Reading an antibody interface on a DUF3343 domain-containing protein, one variant at a time

The target is a DUF3343 domain-containing protein from an Oscillospiraceae bacterium, and the binder is an antibody Fv. The site sets a mixed chemical problem. Helices present exposed aromatic rings and small alanines, which reward close, greasy contact. Around them sit acidic residues, a lysine and several polar side chains, which are costly to bury without a partner. A binder has to cover the greasy part while answering the charges at its edges.

Everything below, structures and outcomes alike, is a model's computed view of the interface; none of it was measured in a laboratory.

Target sequence: MQRYCFTFRSITSAMQAQTLLKQAGIPAALMRTPSELRTHGCGYCLSVGEKSYFASESILMQGEKRYQKSYQRTEHGSWQEVEA
Starting binder sequence: VH: DVQLQESGPSLVKPSQTLSLTCSVTGDSVSYHIWSWIRKFPGNRLEYMGYVAPGDSTGYNPSLKSRISITRDTSKNQYYLDLNSVTTEDTATYYCANLNRFYWGQGTLVTVSA VL: DIVLTQSPATLSVTPGNSVSLSCRASQSISYLLHWYQQKSHESPRLLIKYASKLESGIPSRFSGSGSGTDFTLSINSVETEDFGMYFCQQIKDDLVTFGGGTKLEIK

Folding the sequences together gives this model.
Amino acid sequence: MQRYCFTFRSITSAMQAQTLLKQAGIPAALMRTPSELRTHGCGYCLSVGEKSYFASESILMQGEKRYQKSYQRTEHGSWQEVEA
Amino acid sequence: DVQLQESGPSLVKPSQTLSLTCSVTGDSVSYHIWSWIRKFPGNRLEYMGYVAPGDSTGYNPSLKSRISITRDTSKNQYYLDLNSVTTEDTATYYCANLNRFYWGQGTLVTVSA
Amino acid sequence: DIVLTQSPATLSVTPGNSVSLSCRASQSISYLLHWYQQKSHESPRLLIKYASKLESGIPSRFSGSGSGTDFTLSINSVETEDFGMYFCQQIKDDLVTFGGGTKLEIK
Repeated sequence: MQRYCFTFRSITSAMQAQTLLKQAGIPAALMRTPSELRTHGCGYCLSVGEKSYFASESILMQGEKRYQKSYQRTEHGSWQEVEA
Repeated sequence: DVQLQESGPSLVKPSQTLSLTCSVTGDSVSYHIWSWIRKFPGNRLEYMGYVAPGDSTGYNPSLKSRISITRDTSKNQYYLDLNSVTTEDTATYYCANLNRFYWGQGTLVTVSA
Repeated sequence: DIVLTQSPATLSVTPGNSVSLSCRASQSISYLLHWYQQKSHESPRLLIKYASKLESGIPSRFSGSGSGTDFTLSINSVETEDFGMYFCQQIKDDLVTFGGGTKLEIK
């Protein structure tokens, strides 16, 4: 089962995004961005499950993009960029 | 300006594999989620599945044993393969990026002996 | 699967009158529903996103409402170019589903 994360520059923006996802019935875990992904000041991420990624991406792009990048965790434990 | 264009045969024989190509311009298939949808005679729409980065896929359970969705990032294309078709697979097939609301124009595929 | 049931299947209306189209979900999908129009030989055209947000370039006579399981597309003062098929689509999970459609036709 694959996991996805959306990265944010601030905890405030991450928490706002988490609230939007919660309002849509999508659980998202707020955590520190994995060290291998900490580039250009994105220290926070929201993790969602595979079945929730499609809806989450849609919600967080509503109007304007609310996250910096999104990543997919591979079966080998590394991360691959989904949204550039 | 993003455009999606379906291509492939308009006639396929029963038991064969239906293969379609979606050519994308103005955006990259290396990113985002790319879907296939079909519309049956009688106007019913069916979501078929998607391909995403890392070649991750999700398929409609009703098609899972017969469907494959793949991509070629060097050609900026993604593909539908549907095995063992029957006349019930006659439909107009659309490629789409649903979260960005882009649809191809659709291509009619008839399955007939 | 999340089943979307649209009603009525066919709706006949005289231009100038107003109509409402229903979409009911088999389980709660929050506000994660889009409305499309599709005319013969055309691709679906997005009208309303996220249950109630009018898409840019769509006339203001279209509006959407509802959340959870019951959703409505309203068309005030129907015009002749509005006739065609209308579909709802849910995006709650990665298995997207569509409603069976409502045909809007001239009375």

HC and LC mark the binder's heavy and light chains, each numbered sequentially from its own first residue. Residues of the other protein are always called target residues.

In the starting design, target Phe54 is the hub: HC Ile33, HC Leu98, HC Asn99, LC Ile91 and LC Val96 all pack on it. LC Ser30 and LC Tyr31 cover target Ala24, and LC Asp94 pairs backbone to backbone with target Lys51. On the heavy-chain side, HC Arg100 forms a salt bridge with target Glu83, while HC Tyr31 and HC Pro53 pack on target Val82. This design is the first baseline.

The variant with HC Gly54 to Lys comes out far behind in the prediction, so the baseline stands. HC Gly54, in CDR-H2, makes only slight contact with target Gln72 and Gln80. With lysine there, the model no longer places the residue with confidence. A likely reason is size: a long side chain replaces almost nothing at a spot already close to the target.

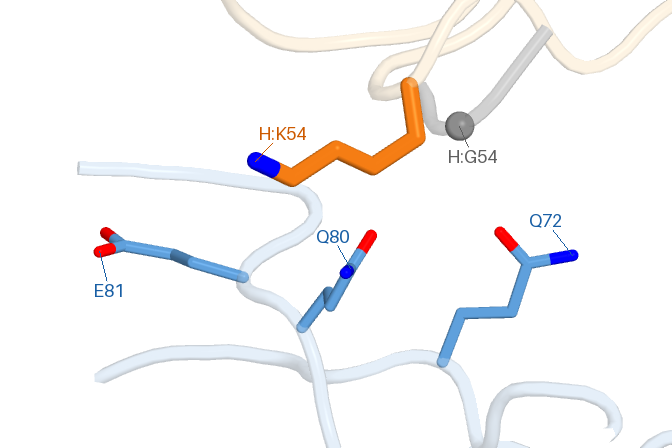
HC Gly54 to Lys beside target Gln72, Gln80 and Glu81, with the old side chain in gray, the new one in orange and the target in blue. Only one of the repeated predictions is pictured each time, with dashes for its possible hydrogen bonds; the text goes by what most predictions agree on, which may be fewer bonds.

HC Asn99 to Gln is predicted to bind about as well as the baseline, which is kept. HC Asn99 lies in CDR-H3, where it packs on target Phe54 and Ser58 and hydrogen-bonds to target Glu57 and to the backbone of target Phe54. Glutamine keeps the Phe54 packing and the Glu57 bond but loses the rest. Both side chains end in the same amide, which may be why so little changes overall.

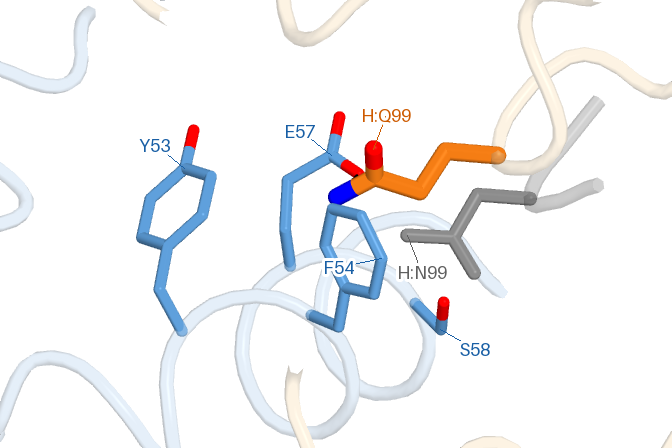
HC Asn99 to Gln near target Tyr53, Phe54, Glu57 and Ser58.

Three substitutions come together in the next variant: HC Ser56 to Val, LC Ser30 to Thr and LC Asp94 to Leu. It comes out ahead in the prediction and becomes the baseline. HC Val56 gives up hydrogen bonds to target Gln2 and Gln72 and packs on Gln72 instead. LC Thr30 still packs on target Ala24 and adds a hydrogen bond to its backbone. LC Leu94 keeps the backbone pairing with target Lys51 and now also reaches target Phe54. Added greasy contact may help, but the gain can't be assigned to any one of the three.

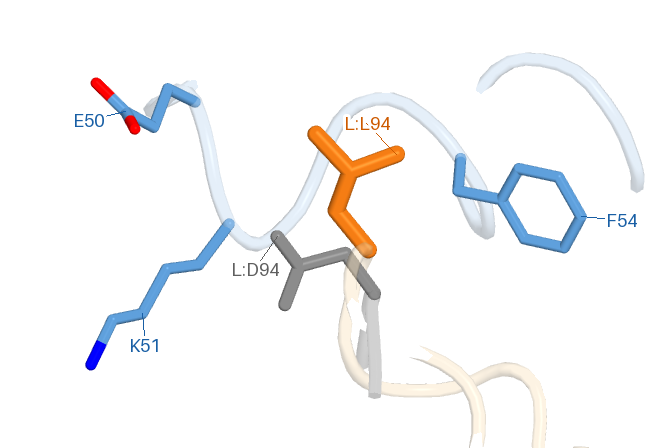
LC Asp94 to Leu near target Glu50, Lys51 and Phe54.

With LC Tyr31 to Leu, the variant is predicted to bind worse, and the baseline is unchanged. LC Tyr31, in CDR-L1, packs on target Ala24; leucine makes no lasting contact with the target. A hydrogen bond from LC Lys53 to target Gln62 also disappears. Leucine is greasy too, so the likelier loss is the size of the tyrosine ring.

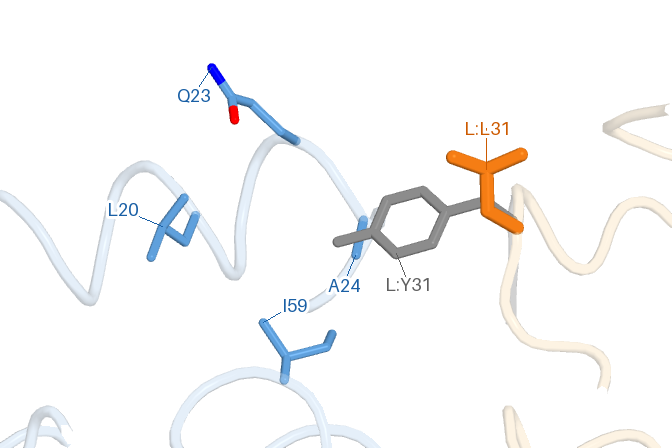
LC Tyr31 to Leu near target Leu20, Gln23, Ala24 and Ile59.

LC Val96 to Leu puts the variant ahead in the prediction, and it is carried forward as the baseline. This CDR-L3 residue packs on target Phe54 before and after, so the listed contacts don't separate the two. Leucine's extra bulk plausibly fills the space against the ring more fully.

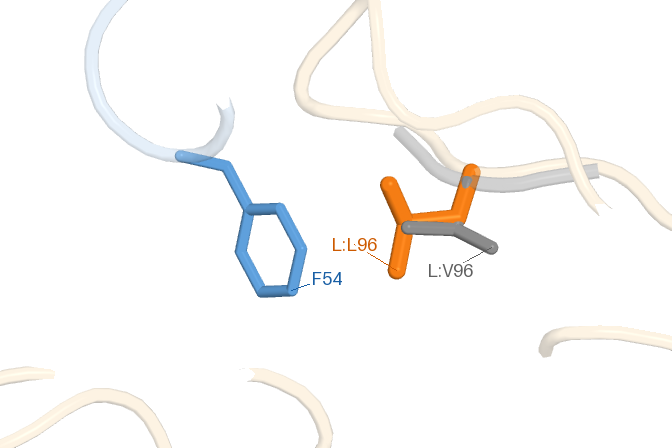
LC Val96 to Leu against target Phe54.

The substitution LC Tyr31 to Asn leaves the variant far behind in the prediction, and the baseline stays. The packing on target Ala24 is lost again, and so are contacts made by neighbors: LC Leu32 with target Ala24, LC Tyr50 with target Ser58, and HC Asn99 with target Ser58. Asparagine is small and polar, so it probably offers little to a greasy alanine surface.

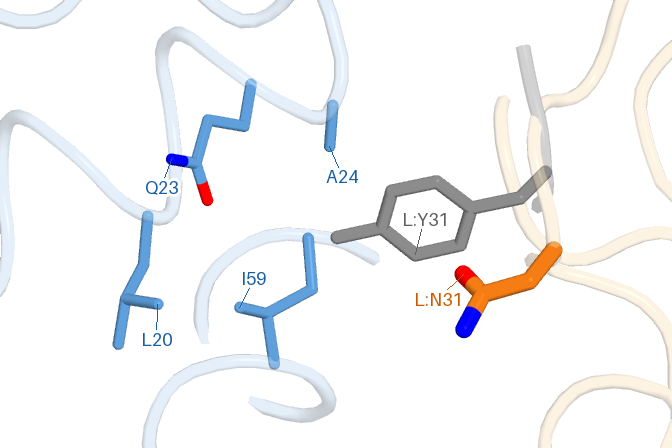
LC Tyr31 to Asn near target Leu20, Gln23, Ala24 and Ile59.

HC Ile33 to Lys is predicted to bind worse than the baseline, which is retained. In the baseline, HC Ile33, in CDR-H1, packs on target Tyr53. Lysine packs on target Phe54 instead, and a few new contacts appear nearby, but HC His32 loses its hydrogen bond to target Glu83 and HC Val56 its packing on target Gln72. Placing a positive charge among aromatic side chains probably costs more than the new contacts return.

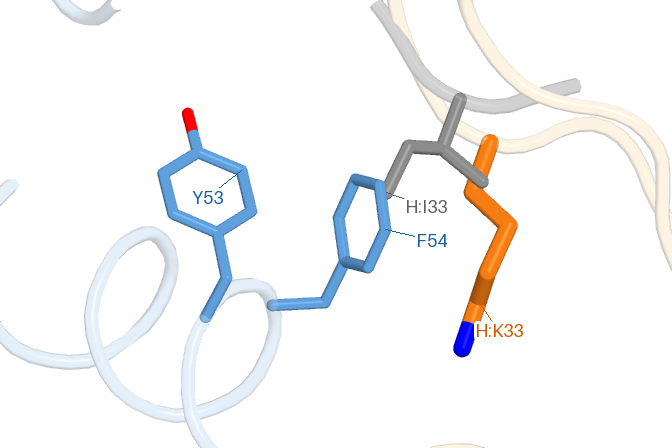
HC Ile33 to Lys near target Tyr53 and Phe54.

A variant combining HC Tyr31 to Ser, HC His32 to Gly and HC Asn99 to Arg falls far behind in the prediction, so the baseline holds. Before the change, HC Tyr31 packs on target Glu81 and Val82, HC His32 hydrogen-bonds to target Glu83 and pairs with the backbone of target Val82, and HC Asn99 grips target Phe54. Afterward the model is unsure where any of the three new residues sits. Much side chain is removed from CDR-H1 while a large charge enters CDR-H3, and the effects can't be separated.

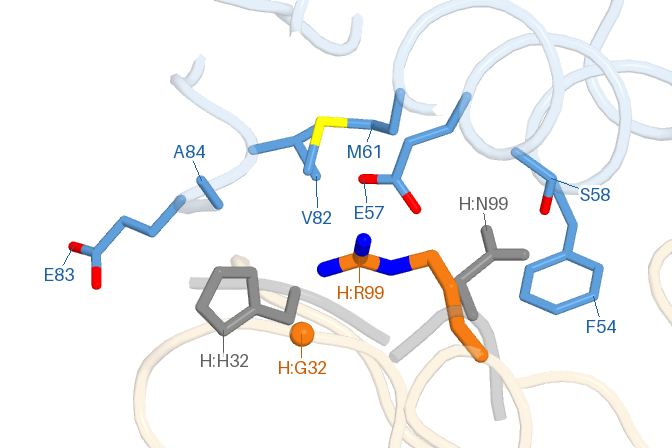
HC Asn99 to Arg and HC His32 to Gly, with target Phe54, Glu57, Ser58 and Glu83 among the residues drawn.

For HC Ile33 to Pro, the prediction is far worse than for the baseline, which stays in place. The isoleucine's packing on target Tyr53 gives way to a position the model can't settle. Proline is also nonpolar, so polarity doesn't explain this; its rigid ring, which restricts the backbone, is the likelier cause.

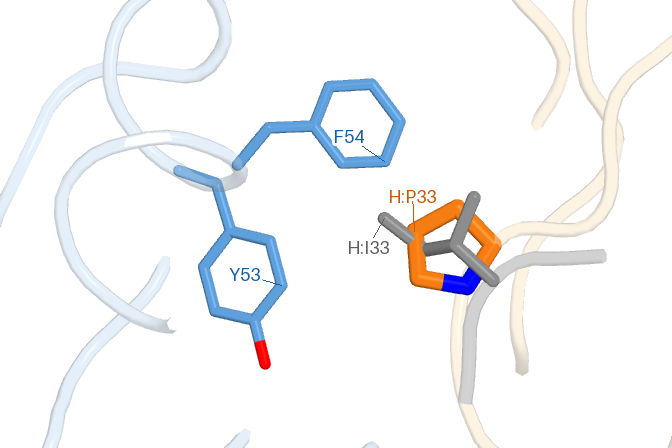
HC Ile33 to Pro near target Tyr53 and Phe54.

LC Leu96 to Thr gives a variant that comes out behind in the prediction, and the baseline is not replaced. Leucine packs on target Phe54, while threonine makes no steady contact with the target. Threonine is smaller and carries a polar hydroxyl, so it is probably a weaker partner for an aromatic ring.

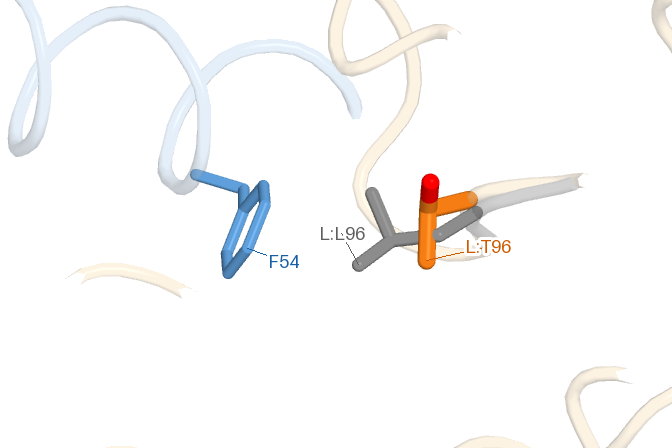
LC Leu96 to Thr against target Phe54.

HC Asn99 to Lys, LC Asp93 to Glu and LC Leu94 to Trp are made together, and the variant is predicted to bind far worse; the baseline remains. HC Lys99 gains salt bridges with target Glu57 and Glu83 but gives up all contact with target Phe54, which HC Leu98 also stops touching. LC Trp94 keeps target Lys51 and loses Phe54. LC Glu93 grazes Lys51 much as the aspartate did. New salt bridges seem not to repay the lost aromatic contact, though the three substitutions can't be judged apart.

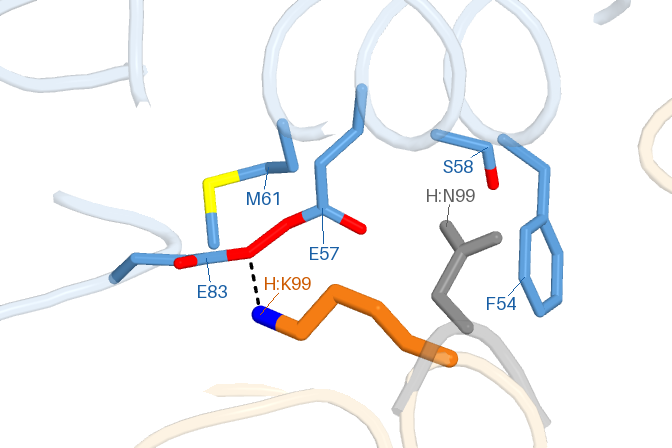
HC Asn99 to Lys, with target Phe54, Glu57, Ser58 and Glu83 among the residues drawn.

On its own, LC Asp93 to Glu comes out ahead in the prediction and becomes the new baseline. Either acid only grazes target Lys51. Nearby, LC Lys92 now packs on target Gly25, while LC Leu32 lets go of target Ala55. The contacts explain little here; a longer acid may simply sit better with the lysine's positive charge.

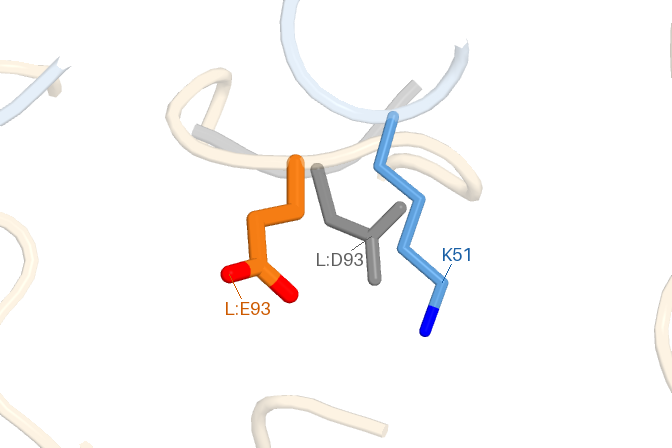
LC Asp93 to Glu beside target Lys51.

LC Glu55 to Gln is predicted to bind about as well as the baseline, which is kept. This CDR-L2 residue has no steady contact with the target in either form, so removing its charge has little to act on.

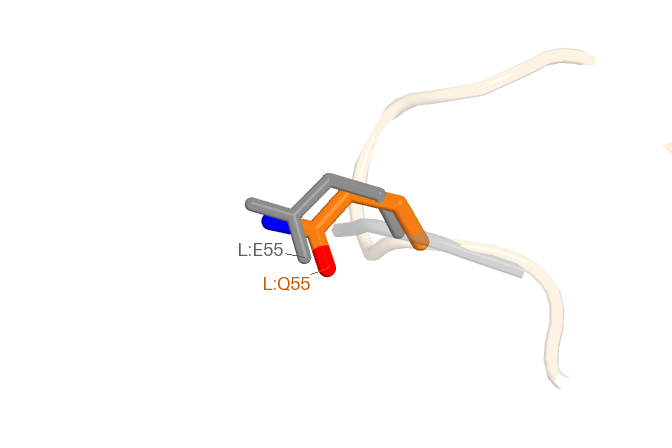
LC Glu55 to Gln, with no target residue close enough to be drawn.

The variant carrying HC Tyr31 to Ser, HC Gly58 to Asn and HC Asn99 to Gln is predicted to bind better, and it takes over as the baseline. HC Ser31 barely meets target Glu83, so the tyrosine's packing is gone. HC Asn58 gains a hydrogen bond to target Glu50, though HC Tyr50 loses its own to the same residue. HC Gln99 keeps target Phe54 and Ser58 but drops Glu57. HC Ile33 now packs on Phe54 as well. A neutral polar partner for an acid is a plausible benefit, but the credit belongs to the set.

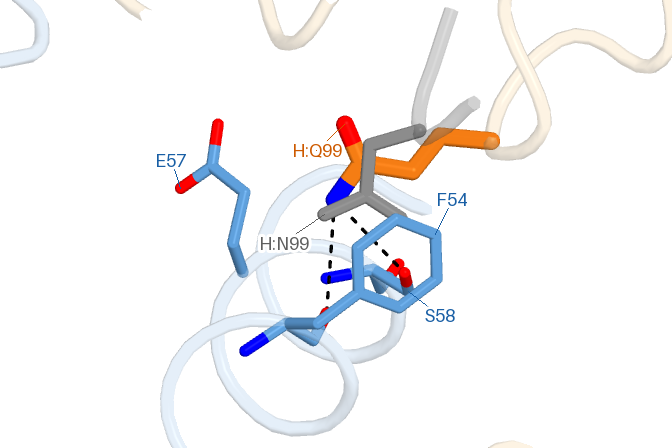
HC Asn99 to Gln near target Phe54, Glu57 and Ser58.

HC Tyr50 to Leu, LC Leu32 to Val and LC Glu93 to Tyr together leave the variant far behind in the prediction, and the baseline stands. LC Val32 still packs on target Ala24 but no longer on target Ile59, and LC Tyr93 only brushes target Lys51, on which LC Glu93 packs. HC Asn58 loses its bond to target Glu50, and HC Leu98 its packing on Phe54. Shorter reach and a lost negative charge may both matter; the variant can't say which.

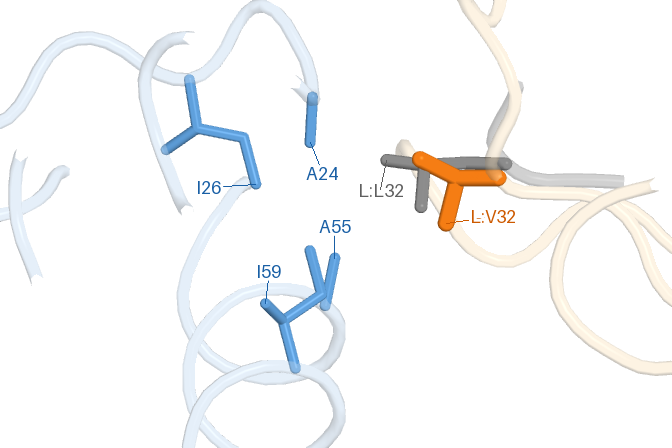
LC Leu32 to Val near target Ala24, Ile26, Ala55 and Ile59.

With HC Gly54 to Val, HC Leu98 to Phe and LC Leu94 to Phe, the variant comes out behind in the prediction, so the baseline is unchanged. HC Val54 keeps its backbone hydrogen bond to target Gln80 and adds packing there, and HC Phe98 still packs on target Phe54. LC Phe94, however, loses Phe54, and HC Gln99 loses its bond to that residue's backbone. Added bulk may disturb a close fit around Phe54, with no single substitution to blame.

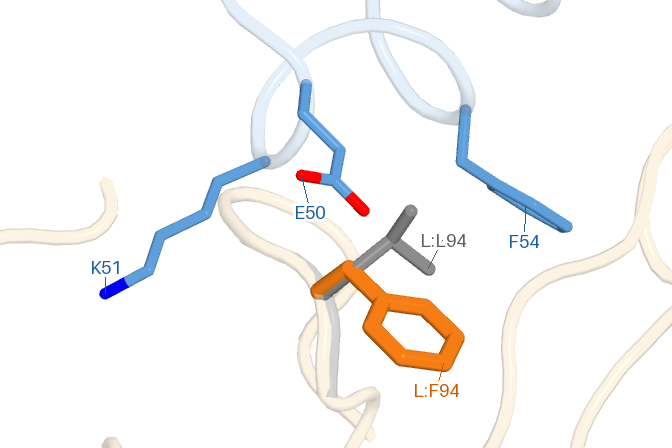
LC Leu94 to Phe near target Glu50, Lys51 and Phe54.

HC Pro53 to Ala makes no real difference in the prediction, and the baseline is kept. Proline and alanine both pack on target Val82, and both are small and nonpolar, which probably suffices here.

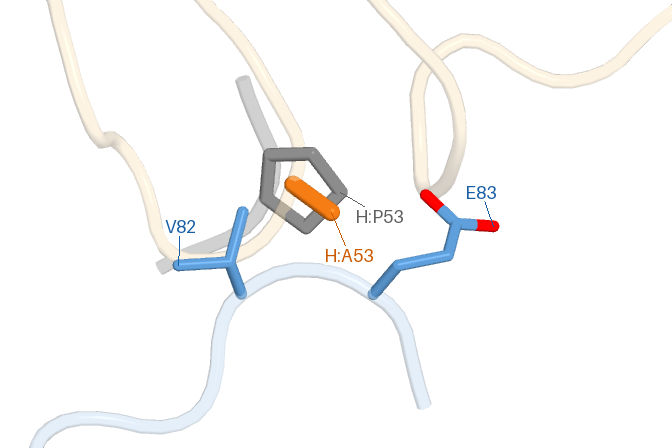
HC Pro53 to Ala near target Val82 and Glu83.

HC Ile33 to Arg, HC Asn58 to Glu and LC Tyr50 to Lys form a variant that is predicted to bind worse than the baseline, which is not replaced. HC Arg33 bonds to target Tyr4 but leaves Phe54, and LC Lys50 gains several contacts with target Ser58, Ile59 and Gln62. HC Glu58, though, sits near target Glu50, where like charges should repel. That is one plausible cost among three substitutions.

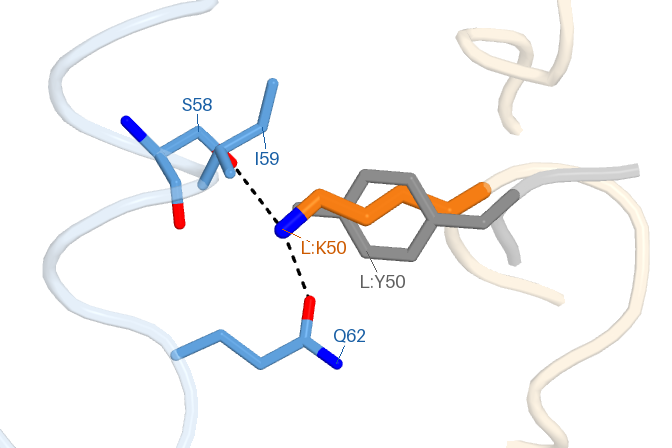
LC Tyr50 to Lys near target Ser58, Ile59 and Gln62.

The overall best is therefore the variant with HC Ser31, HC Asn58 and HC Gln99, built on the earlier gains. It is predicted to bind far better than the starting design.

Final binder sequence: VH: DVQLQESGPSLVKPSQTLSLTCSVTGDSVSSHIWSWIRKFPGNRLEYMGYVAPGDVTNYNPSLKSRISITRDTSKNQYYLDLNSVTTEDTATYYCANLQRFYWGQGTLVTVSA VL: DIVLTQSPATLSVTPGNSVSLSCRASQSITYLLHWYQQKSHESPRLLIKYASKLESGIPSRFSGSGSGTDFTLSINSVETEDFGMYFCQQIKELLLTFGGGTKLEIK

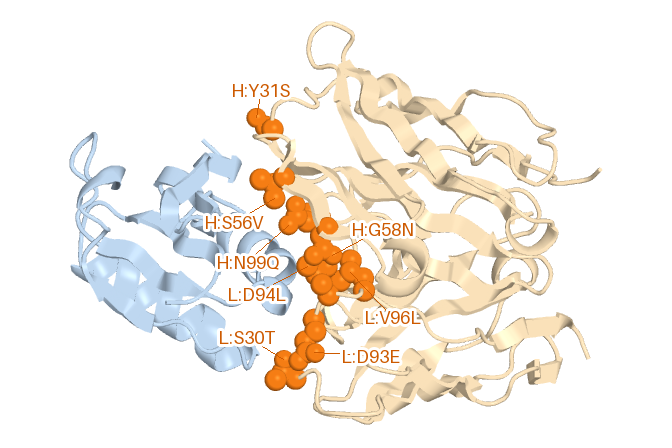
The whole final complex, with the target in pale blue, the binder in pale orange and the side chains that differ from the start as orange spheres.

What the predictions favor is a greasy core centered on target Phe54, with neutral or correctly charged groups around it. LC96 wants a full-sized aliphatic side chain: leucine comes out ahead of valine, and threonine falls behind. HC33 favors isoleucine; lysine and proline each fall behind alone, and arginine does so in company. LC31 favors tyrosine over both leucine and asparagine, apparently because only the large ring holds target Ala24.

At HC99, asparagine and glutamine are close to interchangeable when tested alone, while arginine and lysine appear only in combinations that fare badly. LC93, beside target Lys51, favors glutamate over aspartate. Near target Glu50, asparagine at HC58 belongs to a successful set and glutamate to an unsuccessful one, which fits the charges but isn't proof. Leucine at LC94 carries the same doubt: it arrived with a successful set, and tryptophan and phenylalanine there came in sets that fell behind.

HC54 is best left as glycine, clearly so against lysine and less certainly against valine. HC53 tolerates alanine, and LC55, away from the target, tolerates the loss of its charge. The things to avoid are positive charge at HC33, bulk at HC54 and small or polar replacements at LC31 and LC96. New contacts alone are a poor guide, since several variants gained some and were still predicted to bind worse.